The target is a bacterial CpXC domain-containing protein: MTTPIEQITVECSGCGHRYEDYHRRSMNLALDDFDDDYLEQMSTTTCPECGVKRSIGSLVVREIDNTWVFEV

The starting nanobody, numbered sequentially along its chain, is: EVQLVESGGGVVQPGGSLRLSCAASGFTDNNNMMYWYRQAAGIERELIASISFSQNPRYVDSVKGRFTISRDNSENTMYLQMNSLRAEDTGLYYCARPRPYGFIILDRNPDYFKYWGQGTLVTVSS

A model of the two together, with the target as the first chain:
Amino acid sequence: MTTPIEQITVECSGCGHRYEDYHRRSMNLALDDFDDDYLEQMSTTTCPECGVKRSIGSLVVREIDNTWVFEV
Amino acid sequence: EVQLVESGGGVVQPGGSLRLSCAASGFTDNNNMMYWYRQAAGIERELIASISFSQNPRYVDSVKGRFTISRDNSENTMYLQMNSLRAEDTGLYYCARPRPYGFIILDRNPDYFKYWGQGTLVTVSS
Repeated sequence: MTTPIEQITVECSGCGHRYEDYHRRSMNLALDDFDDDYLEQMSTTTCPECGVKRSIGSLVVREIDNTWVFEV
Repeated sequence: EVQLVESGGGVVQPGGSLRLSCAASGFTDNNNMMYWYRQAAGIERELIASISFSQNPRYVDSVKGRFTISRDNSENTMYLQMNSLRAEDTGLYYCARPRPYGFIILDRNPDYFKYWGQGTLVTVSS
């Protein structure tokens, strides 16, 4: 199940800058047509001050061999 | 297994100095914030200093100018140089760093999203 977009506050591990970003907690690729750029946008955060990028731990769901597979 | 181990606490006179260390081991993601907290008897832990991986420090007002946080990324160790110590600095000093995804700040309980050391005791008394 794809969850709604949520606003989060991030403290950058590289430089300590605090900023707001958006993510989805889960995205289901068996049910929704998201491209790779959107998946990256909603599952990562990039510090606007220093450029450090981190995964925010979004759950990605795919269908493989009639089975749902869950990725973080 | 992840560990944070504080050391360097002790008994010191007012105006004295101590240097605390925090050795971190077992972590797979070392590009993170590190924090010093302290807890006096009967009150909640308070954040006193933080340092980013790029070594940008921050301090609360009560310690600015007296304490200096630093880190050695090659040794995965953080330090707190404490000068001009006062009786009100007495307490248990904790090292902390974020859990995975703990760089996301939540309103509910930010302490829940950190790893904590066991603390090192600093006593400032005449």

Every structure here is predicted, and every statement about binding comes from evaluating those modelled interfaces rather than from measurement.

We begin with two substitutions in the binder's CDR2, S52N and R58Y. S52 hydrogen-bonds to the backbone of target G14 and rests against C15, while R58 bonds to the backbone of target G16, near the like-charged R18. Compared with the parent, meaning the best design so far, the pair is expected to reduce affinity. The variant cannot be placed reliably, but either substitution could disturb a bond to this target loop.

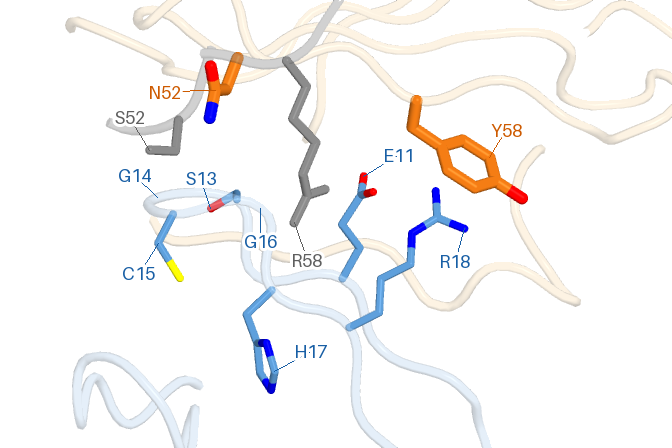
S52N and R58Y beside target G14, C15, G16 and R18, with old side chains gray, new ones orange and target residues blue. Here and below, any dashes link polar atoms that lie close in one sampled model; the text follows the consensus of the predictions, so the two can differ.

Back on the starting sequence, we take M33K, Y35V and Y101T. M33 lies against target E11, S13 and G16, Y35 hydrogen-bonds to target E11, and Y101 covers target S55 through G57. Predicted affinity falls sharply, and no dependable pose emerges. Valine cannot supply tyrosine's hydrogen bond, which may be part of the cost.

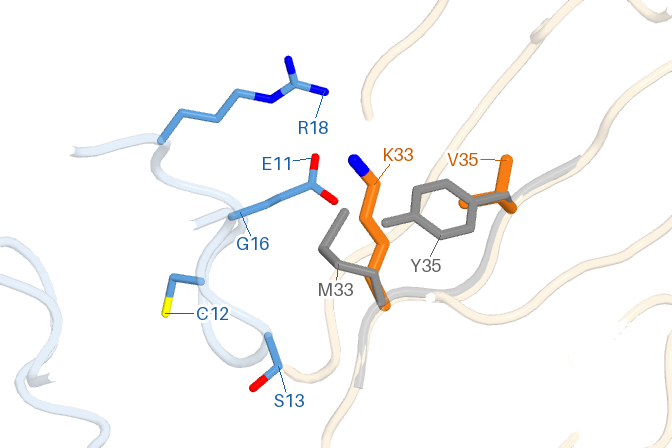
M33K and Y35V, laid onto the parent's pose, near target E11, S13 and G16.

The next design swaps aromatic rings, with F53H and F103Y. F53 pairs its backbone with target S13; F103 does so with target E11 and also leans on R54 and I56. These substitutions are expected to reduce affinity. The new contacts are uncertain, though a more polar ring may be less suited to the surface around target I56.

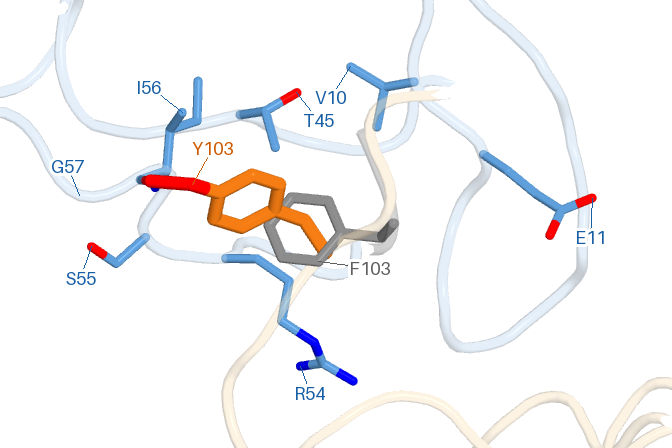
F103Y among target E11, R54 and I56.

Now consider N32L with I104F. N32 only grazes target S13 and R54, whereas I104 nestles against target I8 and I56. The prediction is reduced affinity, with the binder's position unresolved. Perhaps a ring fits poorly beside those isoleucines, but we cannot separate the two substitutions.

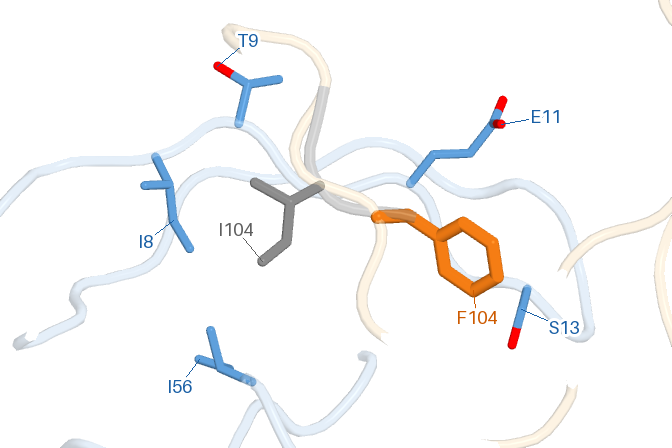
I104F near target I8 and I56.

S54L changes a CDR2 serine that hydrogen-bonds to target G14 through both backbone and side chain. This substitution is expected to enhance affinity, and the design becomes the parent. Leucine keeps the backbone bond and settles against G14, while binder N56 gains packing on target C15. Glycine leaves its backbone exposed, so nonpolar cover there plausibly outweighs the lost hydroxyl bond.

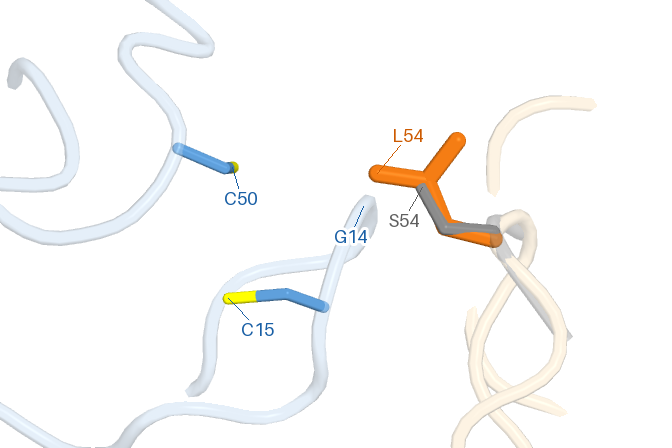
S54L beside target G14, C15 and C50.

In CDR3, we combine Y101V, F103T and I104T. Between them, the original residues cover target I8 and the stretch from R54 to G57. A large reduction in affinity is expected. There is no trustworthy pose to inspect, but all three side chains shrink, which probably strips away hydrophobic contact.

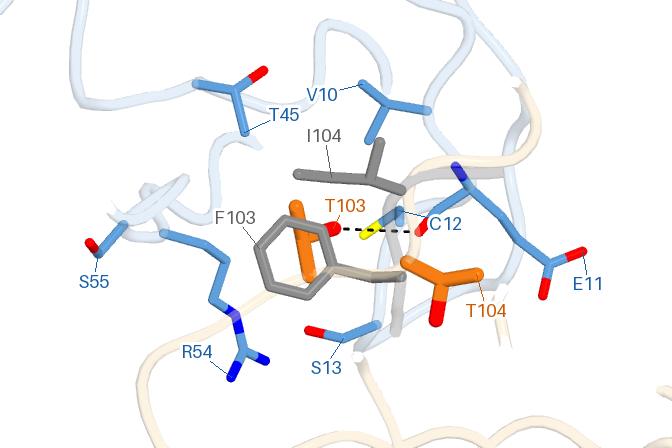
F103T and I104T near target V10, E11 and R54.

N56W replaces an asparagine that touches target C15 and hydrogen-bonds to its backbone. The model predicts reduced affinity. Tryptophan merely brushes C15 and the bond is gone, suggesting that a compact polar group serves this spot better than a broad ring.

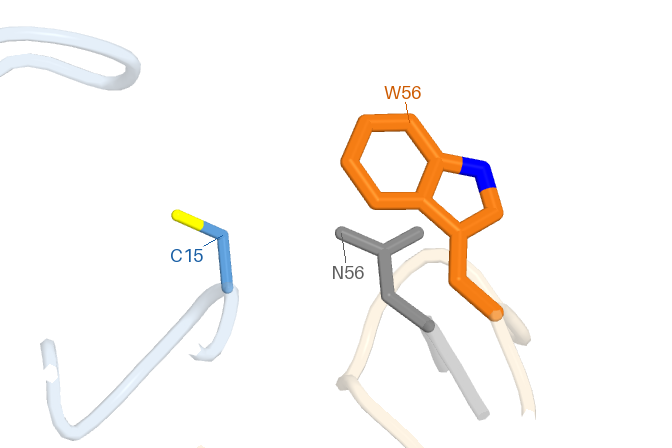
N56W next to target C15.

Next come F53W, F103E and I104V. F53 has its backbone bond to target S13, F103 meets target E11, R54 and I56, and I104 touches target I8 and I56. Together they are expected to reduce affinity greatly, and the binding geometry is unclear. Glutamate might seem a natural partner for target R54, but arginine also offers a flat face and a hydrocarbon stem, which may suit a ring better.

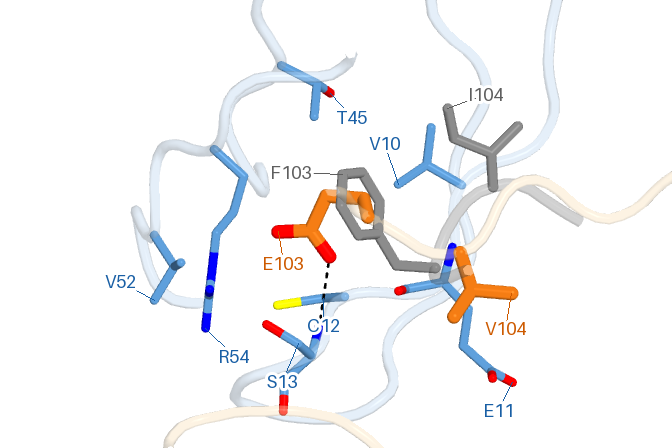
F103E and I104V near target V10, E11 and R54.

D107N removes a negative charge from a CDR3 residue with no lasting target contact. Predicted affinity is essentially unchanged, so we keep the parent. The asparagine finds no steady partner either, which probably explains the indifference.

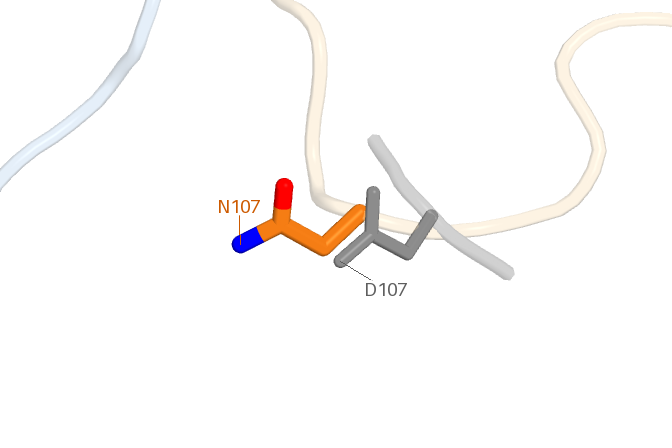
D107N, with no target residue close enough to draw.

Another design brings together N32L, L54N and F103P. N32 skims target S13, L54 covers target G14, and F103 bonds to the backbone of target E11 while lying on R54 and I56. Affinity is expected to drop. Without a reliable pose, we can only infer that losing leucine's packing, or phenylalanine's ring and backbone NH, contributes.

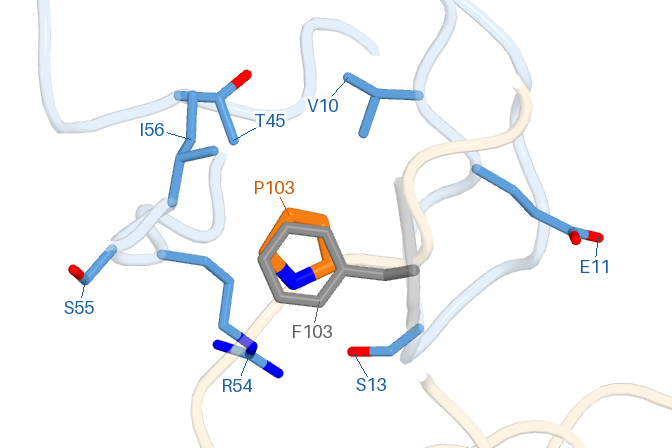
F103P beside target E11, R54 and I56.

What about S52N alone, at the serine that touches target C15 and bonds to the backbone of G14? It is expected to reduce affinity even with binder R58 intact. The model leaves the new contacts unsettled; asparagine may simply be too long to reproduce serine's close approach.

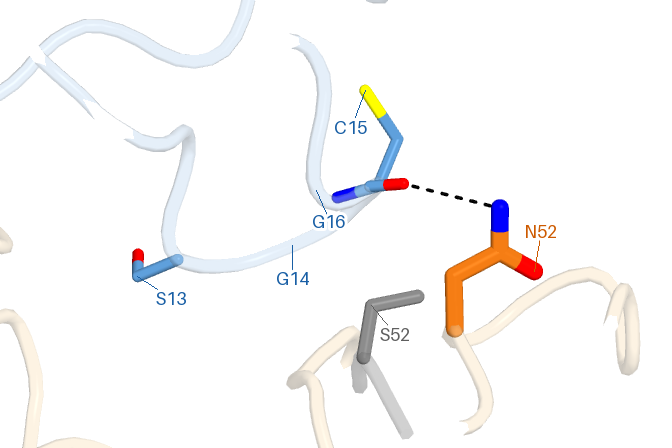
S52N beside the target loop from S13 to G16.

We turn to N31Y and Y35K. N31 makes a backbone hydrogen bond to target R54, and Y35 both touches and bonds to target E11. Here the expected loss of affinity is large, and no clear pose forms. Lysine could in principle pair with E11, so the result hints that charge cannot replace tyrosine's shape, although N31Y may share the blame.

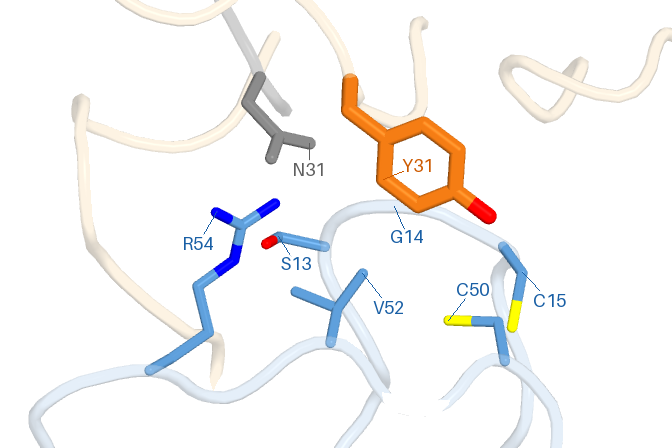
N31Y near target S13, V52 and R54.

D107N now returns alongside Y112L and K114Y, all at CDR3 positions without a persistent target contact. The combination is expected to enhance affinity, and all three join S54L in the parent. The binder shifts, and N107 now lies against target I8 and T9 and hydrogen-bonds to the backbones of Q7 and T9. Binder M33 gains a backbone bond with target S13 but stops touching E11, which forms a salt bridge with binder R58. Binder D29 and N31 lose their bonds to target R54.

An amide can both donate and accept hydrogen bonds, which suits a strand edge. Yet D107N alone changed little, so one or both companions probably help indirectly, as neither gains a steady contact.

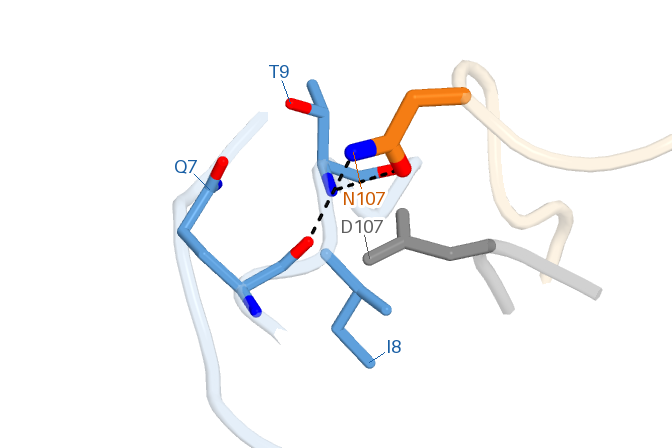
D107N beside target Q7, I8 and T9, with the old binder laid onto the new pose.

On this parent we try Y35I, F103K and R108E. Y35 bonds to target E11, and F103 now rests on target V10, T45 and R54 through I56. R108 forms a salt bridge with target E6 and bonds to H23, close to R25. The design is expected to reduce affinity severely. Its placement is uncertain, but repulsion could add to the lost contacts, with lysine near target R54 and glutamate near target E6.

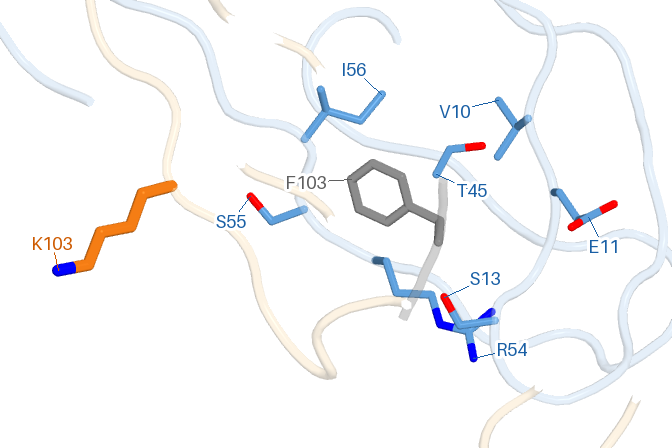
F103K, laid onto the parent's pose, among target V10, T45, R54 and I56.

Now N32L is paired with P100E. N32 lightly touches target S13 and G14, and P100 has no regular partner. Enhanced affinity is predicted, and both substitutions carry forward. L32 remains peripheral, while E100 makes a backbone hydrogen bond to target S13. Binder Y101 gains packing on target G14 and V52 and a backbone bond to R54, as binder G102 and F103 lose backbone bonds to R54 and S13, respectively. Removing proline may let the loop resettle, though its effect is not isolated.

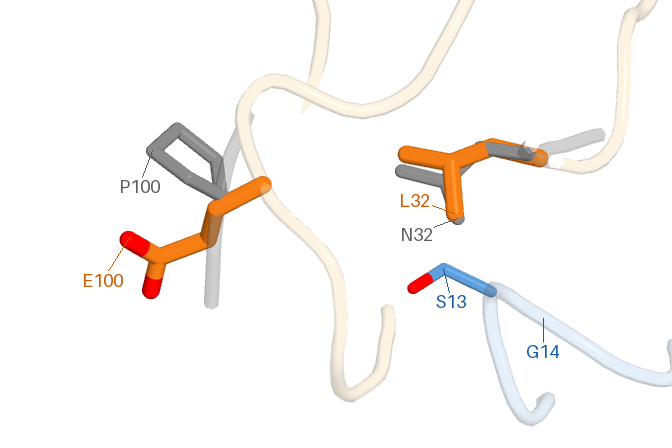
N32L and P100E near target S13 and G14.

L54R alters a leucine that, in the current pose, no longer holds a target contact. The substitution is expected to reduce affinity, and the parent stays. Arginine finds no partner either, and binder I104 loses its packing on target E11. The local contacts do not explain this result.

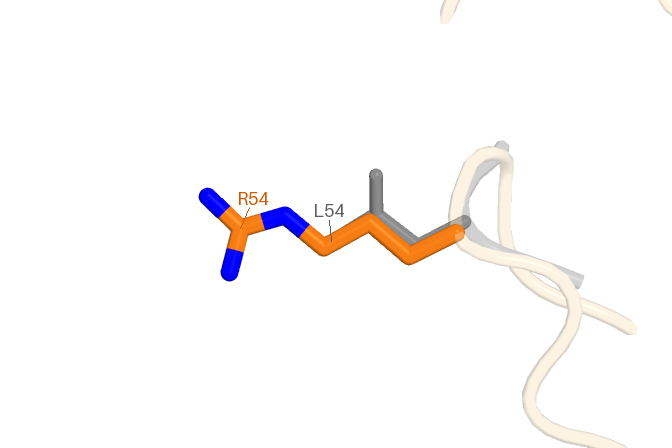
L54R, with no target residue near enough to show.

Consider E100N with N107S. E100 has its backbone bond to target S13, and N107 bonds to target Q7 and T9. A steep fall in affinity is expected. N100 loses steady contact, and S107 keeps its packing and the T9 bond but misses Q7. Binder F103 regains its bond to target S13, but Y101 lets go of target V52 and its bond to R54, and I104 loses packing on target E11. Serine's shorter reach and a rearranged loop may both contribute.

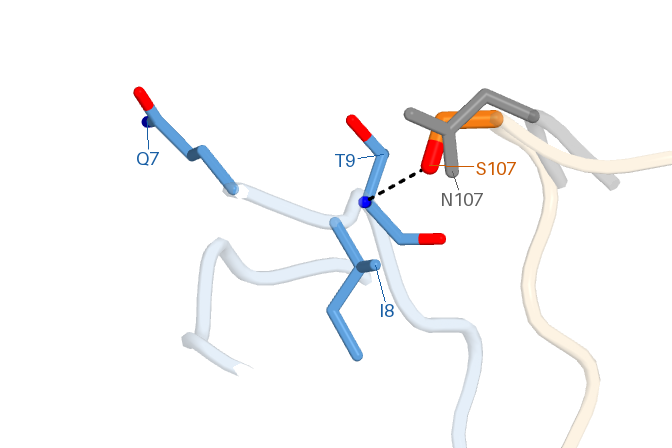
N107S beside target Q7, I8 and T9.

The best design overall carries N32L, S54L, P100E, D107N, Y112L and K114Y, with a confidently modelled interface and far higher predicted affinity than the start: EVQLVESGGGVVQPGGSLRLSCAASGFTDNNLMMYWYRQAAGIERELIASISFLQNPRYVDSVKGRFTISRDNSENTMYLQMNSLRAEDTGLYYCARPREYGFIILNRNPDLFYYWGQGTLVTVSS

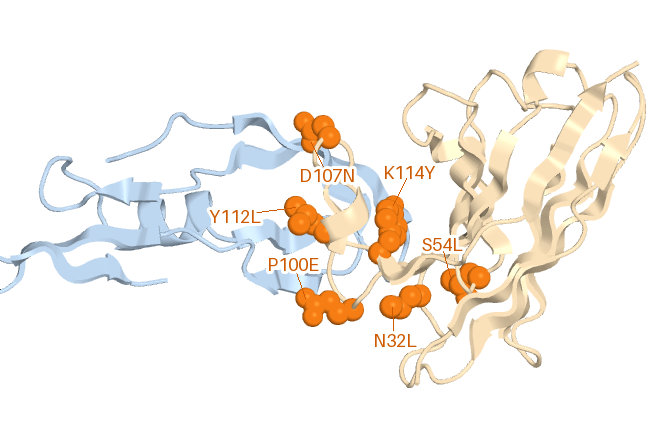
The final complex, with the target pale blue, the binder pale orange and side chains that differ from the start as orange spheres.

For this target, the predictions favor a CDR3 that follows the strand from E6 to C12 and reaches the loop beyond. Binder G102, I104 and L106 pair their backbones with target S13, E11 and T9. An amide at binder position 107 bonds to the strand's edge, and arginine at 108 meets target E6.

They also favor substantial nonpolar surfaces: binder Y101 over target G14, V52 and R54, binder F103 over target V10, T45 and R54 through I56, and binder I105 against target I8. Outside CDR3, binder Y35 and R58 hold target E11, while binder M33 covers target S13 and G16.

The predictions disfavor asparagine at binder position 52, arginine at 54 and tryptophan at 56. They also argue against shrinking or charging F103, replacing Y35, or changing E100 and N107 together, although those warnings come from combined substitutions whose individual costs remain unknown.